Biochemist: The target is a carboxypeptidase regulatory-like domain-containing protein from Alcaligenaceae.

Its sequence is: MKKFSLLFAWFFSAALSSTAIQAQETPTALPPPQYHGSIVYVTGGIGSDETAAFRRVRSKYSLSLNFSAHTNDGRAAFVSDVQVVVRDQNDSNTVLNITSDGPFCLIQLPAGSYTLHSTYEGVTQTRKITIQENKNTALDLNWSAKP

The starting minibinder is: MKYEFNIGYNPMLKAWQVNLEVFDEKKPESRRSYLIEFLESLSREKVEEKVKKHGKRLVKRYEQ

Predicted structure:
Amino acid sequence: MKKFSLLFAWFFSAALSSTAIQAQETPTALPPPQYHGSIVYVTGGIGSDETAAFRRVRSKYSLSLNFSAHTNDGRAAFVSDVQVVVRDQNDSNTVLNITSDGPFCLIQLPAGSYTLHSTYEGVTQTRKITIQENKNTALDLNWSAKP
Amino acid sequence: MKYEFNIGYNPMLKAWQVNLEVFDEKKPESRRSYLIEFLESLSREKVEEKVKKHGKRLVKRYEQ
């Protein structure tokens, strides 16, 4: 038991040490977190490595937004600069107003009910959402050229 | 670090296709390439504006 655990840990630690050195010297694929008041968020998704990073961490956030648009032949087009406005449940007070840097937003929104307004290229979609702090709520918003 | 890009319209796909590259001139191995497609409904000027914004963001992110 102890001899097997020591050998496993030694090899595993050595491999992790090499990986850790590489991670210390290069930026992570996930963009740096940003803040709107006390609310932390991350946005991005340009390139496959950022996309993979967003998928890896999205469960750590209470709200994940995925933005998409499709070309005439049905392929996904890159979406950025979505204006994301979160208001309270009465649509009276703005809680969050940010702009996406790509197709993904991860937002640590406090538990509660909200109205989400997302605008891409002048077209606004409105959704009512309920957030639980220890649960990821995921929304896919699409702005398709096809009706 | 620097960025550069090429914007082309692909009429078969009805989409703007952009190759965005980010690199350090003194480290050729640092070059990263991104193929990005935008809806044809966007003007070329708007596509260029968005691509420049992304290029600047990526340069700032990787200059460390």
């Amino acid at each position: 038991m102890k001899k097997f655990s020591l050998l496993f840990a030694w090899f595993f630690s050595a491999a992790l040490s090499s990986t850790a050195i590489q991670a210390q010297e290069t930026p992570t694929a996930l963009p740096p977190p940003q803040y709107h008041g006390s609310i932390v968020y991350v946005t991005g998704g340009i390139g496959s490595d950022e996309t993979a990073a967003f998928r890896r961490v999205r469960s750590k956030y209470s709200l994940s937004l995925n933005f998409s648009a499709h070309t005439n032949d049905g392929r996904a087009a890159f979406v950025s600069d979505v204006q994301v406005v979160v208001r309270d449940q009465n649509d009276s007070n703005t809680v969050l107003n940010i702009t996406s840097d790509g197709p993904f937003c991860l937002i640590q929104l406090p538990a509660g009910s909200y109205t989400l307004h997302s605008t891409y290229e002048g077209v606004t979609q409105t959704r009512k959402i309920t957030i639980q702090e220890n649960k990821n709520t995921a929304l896919d918003l699409n702005w398709s050229a096809k009706p | 670090m620097k960025y550069e890009f090429n914007i082309g319209y692909n009429p078969m796909l009805k989409a703007w296709q952009v190759n965005l590259e980010v690199f350090d001139e003194k480290k050729p191995e640092s070059r990263r390439s991104y193929l990005i497609e935008f809806l044809e409904s966007l003007s070329r000027e708007k596509v260029e504006e968005k691509v420049k914004k992304h290029g600047k963001r990526l340069v700032k992110r990787y200059e460390q």

What is the site like?

Structural biologist: It is mostly loops, where the target's hydrophobic Ile46 and Phe78 lie among charged residues such as Glu50, Arg75, Asp81, Asp101 and Glu121. The binder meets them mainly with its third strand, its helix and nearby loops. All structures and outcomes here are computed, not measured.

Biochemist: Does Tyr34→Thr in the binder strengthen predicted binding?

Structural biologist: No, predicted binding weakens, so the starting design remains our baseline. Tyr34, on the third strand, rests against target Ile46 and Gly47. Threonine may be too short to cover them, but the mutant cannot be placed reliably.

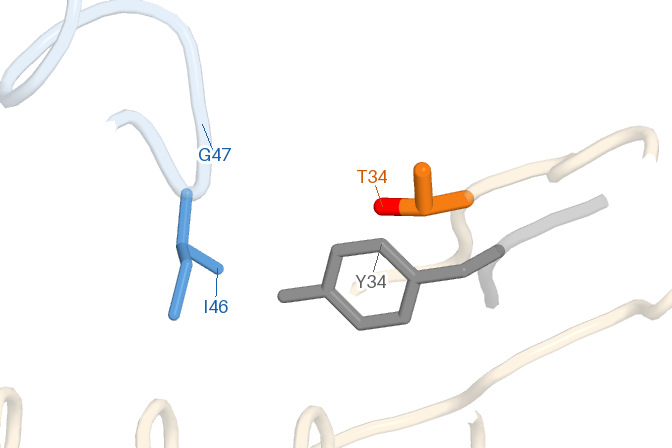
Tyr34→Thr, with the old side chain gray, the new one orange, and target Ile46 and Gly47 blue. Dashes in these pictures mark polar contacts in a single prediction; only those that persist from model to model count as bonds in the text.

Biochemist: Were the binder to carry Leu39→Arg and Arg57→Glu, how would it fare?

Structural biologist: Likely far worse than the baseline. Loop residue Leu39 nestles against target Ala69, Thr71 and Ala77, while helix residue Arg57 lies against target Asp101. Arginine might crowd the first patch and glutamate repel the aspartate, but the binding mode is uncertain and neither mutation is isolated.

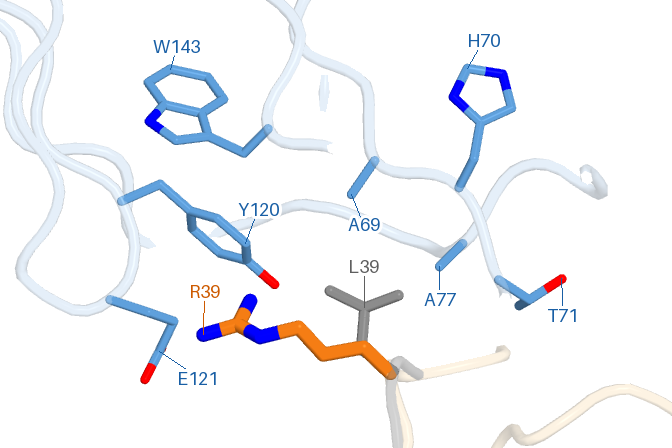
Leu39→Arg overlaid on the earlier pose, near target Ala69, Thr71 and Ala77.

Biochemist: True or false: Ala15→Pro strengthens modelled binding.

Structural biologist: False; modelled binding gets much weaker. Ala15, on the second strand, only grazes target Thr71 and Arg75. Proline lacks a backbone amide hydrogen and may distort the sheet, though there is no dependable pose to check.

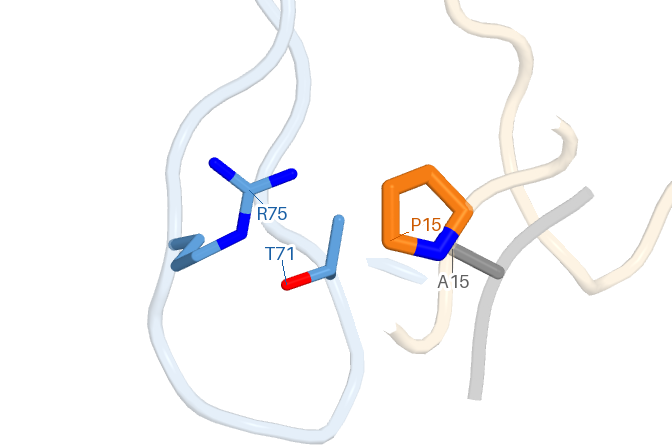
Ala15→Pro beside target Thr71 and Arg75.

Biochemist: True or false: with Arg57→Gly, predicted binding falls below the baseline's.

Structural biologist: False; it is predicted to bind about as well. Glycine gives up the contact with target Asp101 and makes no lasting replacement, suggesting that this contact is dispensable. The baseline keeps arginine.

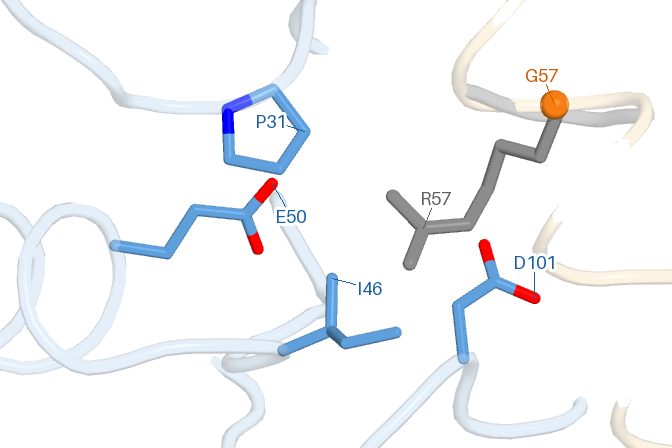
Arg57→Gly near target Glu50 and Asp101.

Biochemist: Does Leu39→Val strengthen computed binding?

Structural biologist: No, computed binding stays about the same, and leucine remains. Valine only brushes target Ala69, Ala77, Tyr120 and Ala145, so a smaller hydrophobic side chain apparently suffices.

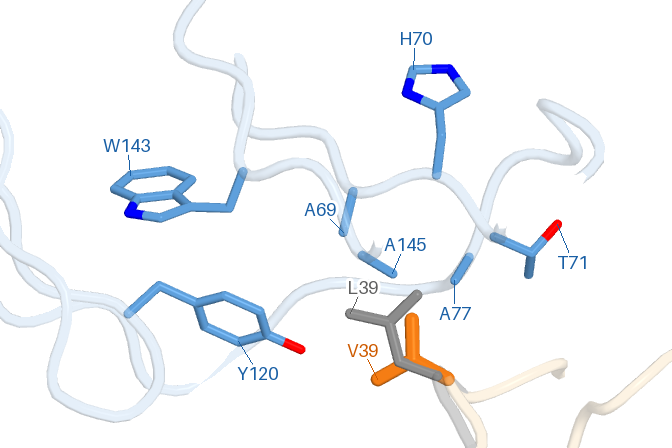
Leu39→Val among target Ala69, Ala77, Tyr120 and Ala145.

Biochemist: How would a mutant carrying Glu37→Gln and Phe38→Ser fare?

Structural biologist: Likely far worse than the baseline. On the third strand, Glu37 forms a salt bridge with target Arg75 and pairs backbone to backbone with target Phe78, against which Phe38 packs. The mutant finds no convincing pose. Losing the aromatic contact could explain that, but the mutations' effects cannot be separated.

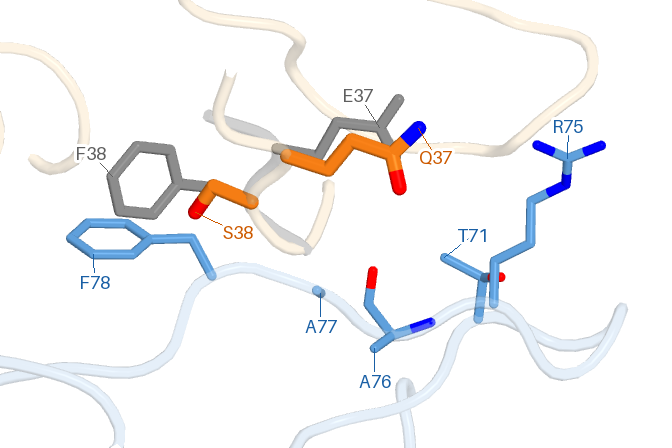
Glu37→Gln and Phe38→Ser beside target Arg75 and Phe78.

Biochemist: True or false: Phe38→Trp strengthens predicted binding.

Structural biologist: False; predicted binding gets far weaker. The packing against target Phe78 gives way to an uncertain arrangement. Tryptophan is still aromatic, so I infer that its larger ring system fits poorly.

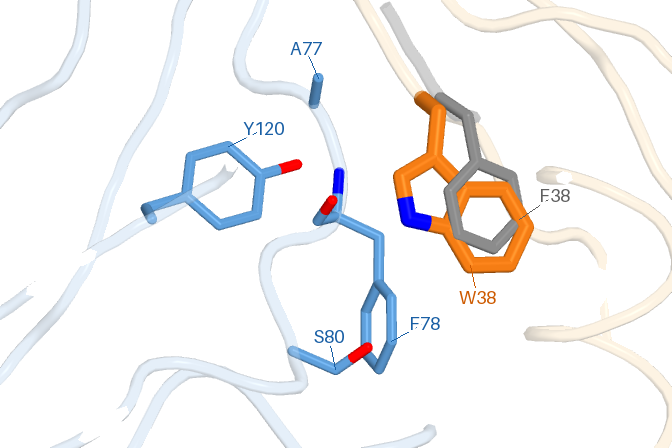
Phe38→Trp overlaid on the earlier pose, near target Phe78 and Tyr120.

Biochemist: True or false: with Arg57→Lys and Arg61→Thr, modelled binding no longer matches the baseline's.

Structural biologist: False; modelled binding is comparable, and neither mutation is kept. Helix residue Arg61 touches target Pro31, hydrogen-bonds to the Ala29 backbone and forms a salt bridge with Glu50. Both replacements make only glancing contacts, but binder Lys53 gains a salt bridge with target Asp101, which may compensate.

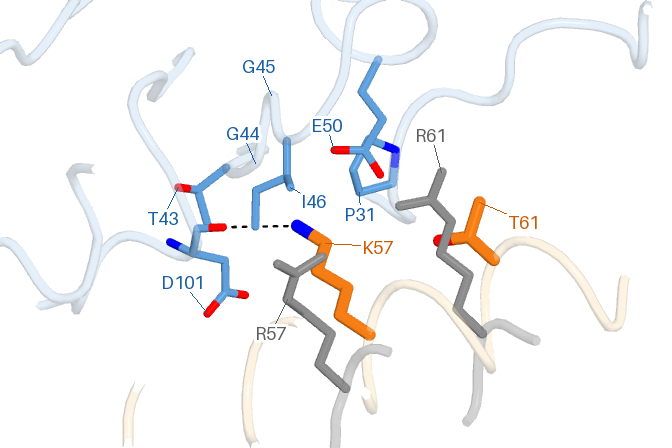
Arg57→Lys and Arg61→Thr near target Pro31, Glu50 and Asp101.

Biochemist: Do Phe38→Tyr and Glu40→Leu strengthen predicted binding?

Structural biologist: No, predicted binding drops sharply, with no trustworthy pose. Loop residue Glu40 only skims target Asn72, whereas Phe38 presses on target Phe78. Tyrosine's hydroxyl may not fit, which would agree with the tryptophan result, but the leucine could also contribute.

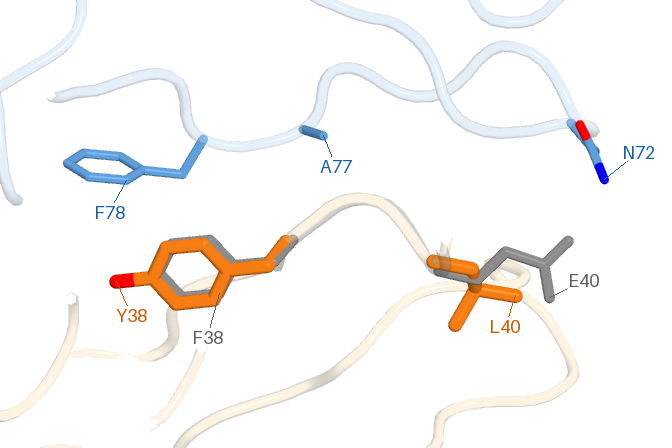
Phe38→Tyr and Glu40→Leu overlaid on the earlier pose, near target Asn72 and Phe78.

Biochemist: Were the binder to carry Glu37→Arg, how would it fare?

Structural biologist: Likely better, and this mutant becomes the baseline. It trades the salt bridge with target Arg75 for a hydrogen bond to the target's Ala76 backbone, keeping the backbone pairing with target Phe78. These contacts do not clearly explain the gain.

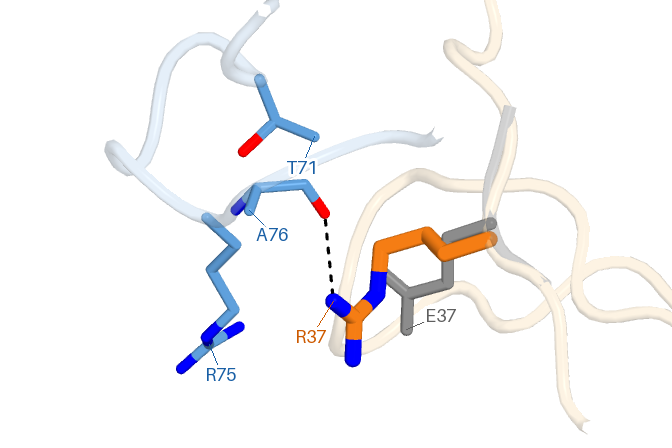
Glu37→Arg beside target Arg75 and Ala76.

Biochemist: True or false: Arg32→Thr with Leu42→Glu strengthens computed binding.

Structural biologist: False; computed binding weakens. Strand position 32 loses its salt bridge with target Asp49. Loop residue Leu42 leans on target Glu121, and glutamate there hydrogen-bonds to target Tyr120 but brings like charges together. Binder Lys46 also loses its bridge to Glu121. These costs may outweigh new contacts from binder Lys50 and Arg61 to target Asp81 and Asp49, respectively.

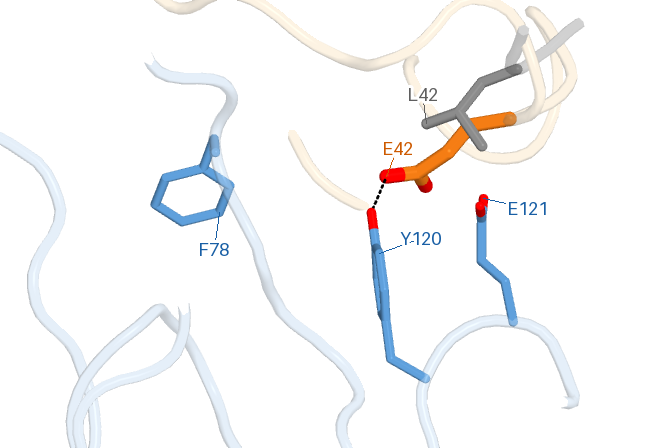
Leu42→Glu beside target Tyr120 and Glu121.

Biochemist: True or false: with Met12→Asp and Ser30→Leu, predicted binding falls below the baseline's.

Structural biologist: False; it is expected to bind about as well, so the baseline stands. Both loop positions seem peripheral: before and after, residue 12 scarcely reaches target Asp73 and residue 30 has no persistent target partner.

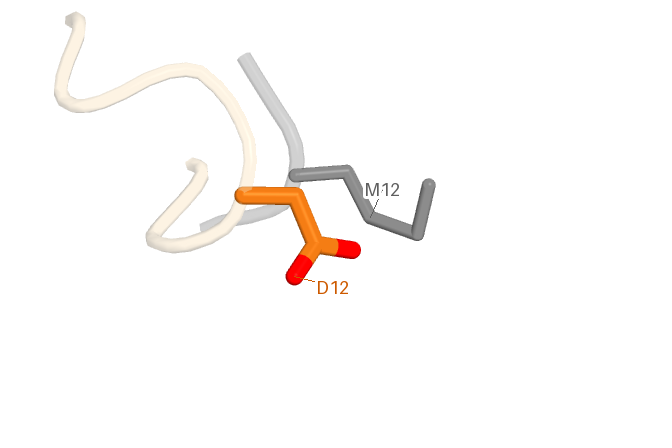
Met12→Asp, with no target residue close enough to draw.

Biochemist: Do Arg31→Met and Leu58→Met strengthen modelled binding?

Structural biologist: No, modelled binding gets weaker. Loop position 31 makes no stable target contact either way, and helix position 58 still meets target Ile46. Binder Arg61 loses a hydrogen bond to the target's Thr28 backbone, but the cause of the decline is unclear.

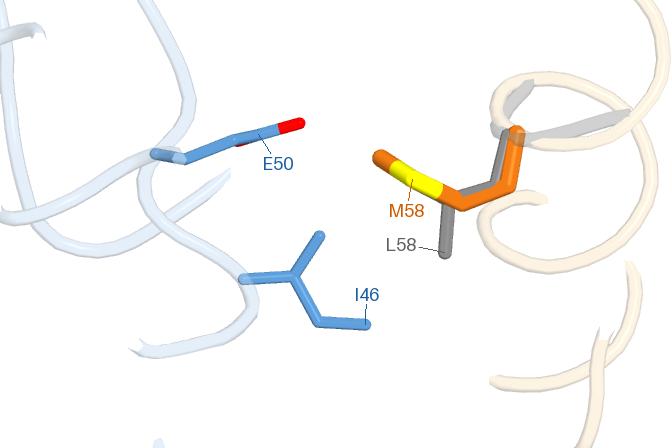
Leu58→Met near target Ile46 and Glu50, with the old binder overlaid on the new pose.

Biochemist: How would the binder fare with Arg37→Met?

Structural biologist: Likely on par with the baseline, which keeps arginine. Methionine preserves the backbone pairing with target Phe78 but lacks the bond to target Ala76, so the earlier gain may owe more to removing glutamate than to adding arginine. Binder Arg61's bond to target Thr28 disappears here too, at no evident cost.

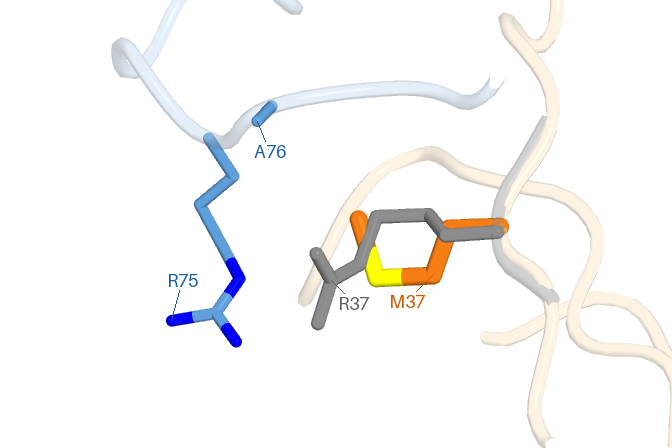
Arg37→Met beside target Arg75 and Ala76.

Biochemist: True or false: Leu13→Phe with Ala15→Leu strengthens predicted binding.

Structural biologist: True, predicted binding improves greatly, and both join the baseline. Loop residue Phe13 lies against target Arg75, as leucine does, while Leu15 turns a light touch on target Thr71 into real packing. An aromatic ring suits arginine's flat, charged group, and leucine may fill a gap, but neither can be credited alone. Binder Arg37 meanwhile loses its bond to target Ala76.

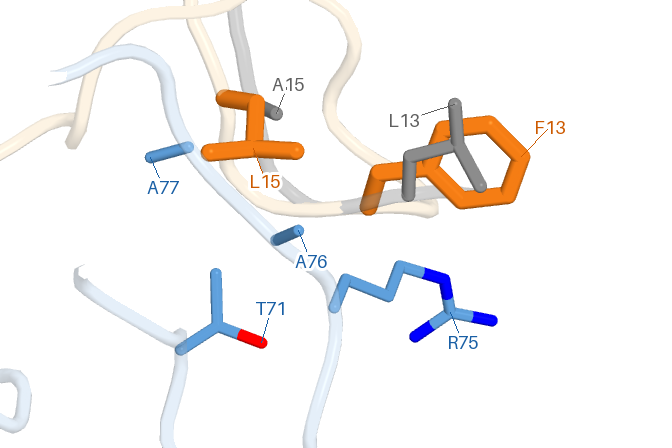
Leu13→Phe and Ala15→Leu beside target Thr71 and Arg75.

Biochemist: True or false: with Lys46→Arg and His54→Ile, modelled binding no longer matches the baseline's.

Structural biologist: False; it is modelled to bind better, and both helix mutations are kept. Arg46 retains the salt bridge with target Glu121 and adds packing there. Ile54 still covers target Ile46 and Phe78 but lacks histidine's hydrogen bond to target Ser80. Binder Lys50 now bonds to that serine's backbone, and binder Arg57 switches its salt bridge from target Glu50 to Asp101. Isoleucine may suit the hydrophobic patch better, though either mutation could be responsible.

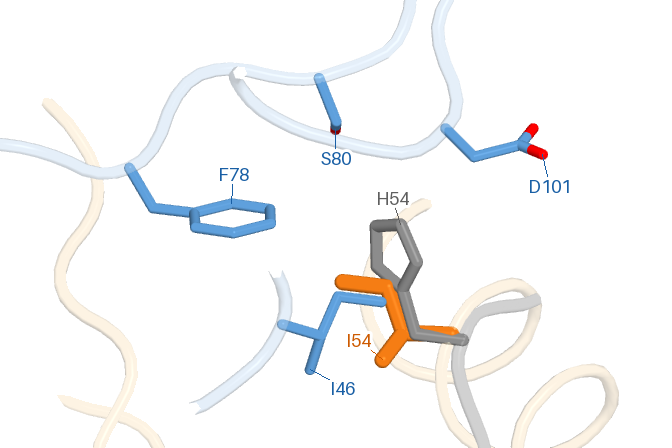
His54→Ile among target Ile46, Phe78 and Ser80.

Biochemist: Which design comes out best overall?

Structural biologist: The one carrying Leu13→Phe, Ala15→Leu, Glu37→Arg, Lys46→Arg and His54→Ile. It is predicted to bind far better than the start, with a confidently modelled interface.

Its sequence is: MKYEFNIGYNPMFKLWQVNLEVFDEKKPESRRSYLIRFLESLSRERVEEKVKKIGKRLVKRYEQ

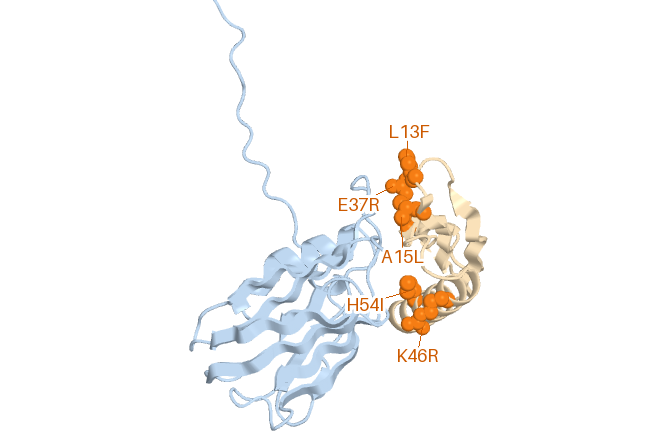
The final complex, with the target pale blue, the binder pale orange and the mutated side chains as orange spheres.

Biochemist: So what does this target want from a binder?

Structural biologist: The predictions favor a hydrophobic center, with binder Tyr34, Ile36, Phe38 and Ile54 over target Ile46 and Phe78. Binder position 37 pairs through its backbone and does better with arginine or methionine than glutamate, while position 39 accepts leucine or valine. Binder Phe13 and Leu15 are favored together against target Arg75 and Thr71. Along the helix, positive side chains at 46, 50 and 53 complement target Glu121 and Asp81, whereas the arginines at 57 and 61 seem more replaceable.

The predictions disfavor proline at binder position 15, threonine at 34 and tryptophan at 38. With less certainty, because they come from paired mutations, they also argue against serine or tyrosine at 38, arginine at 39, and glutamate at 42 or 57, where it would face the target's own acidic side chains.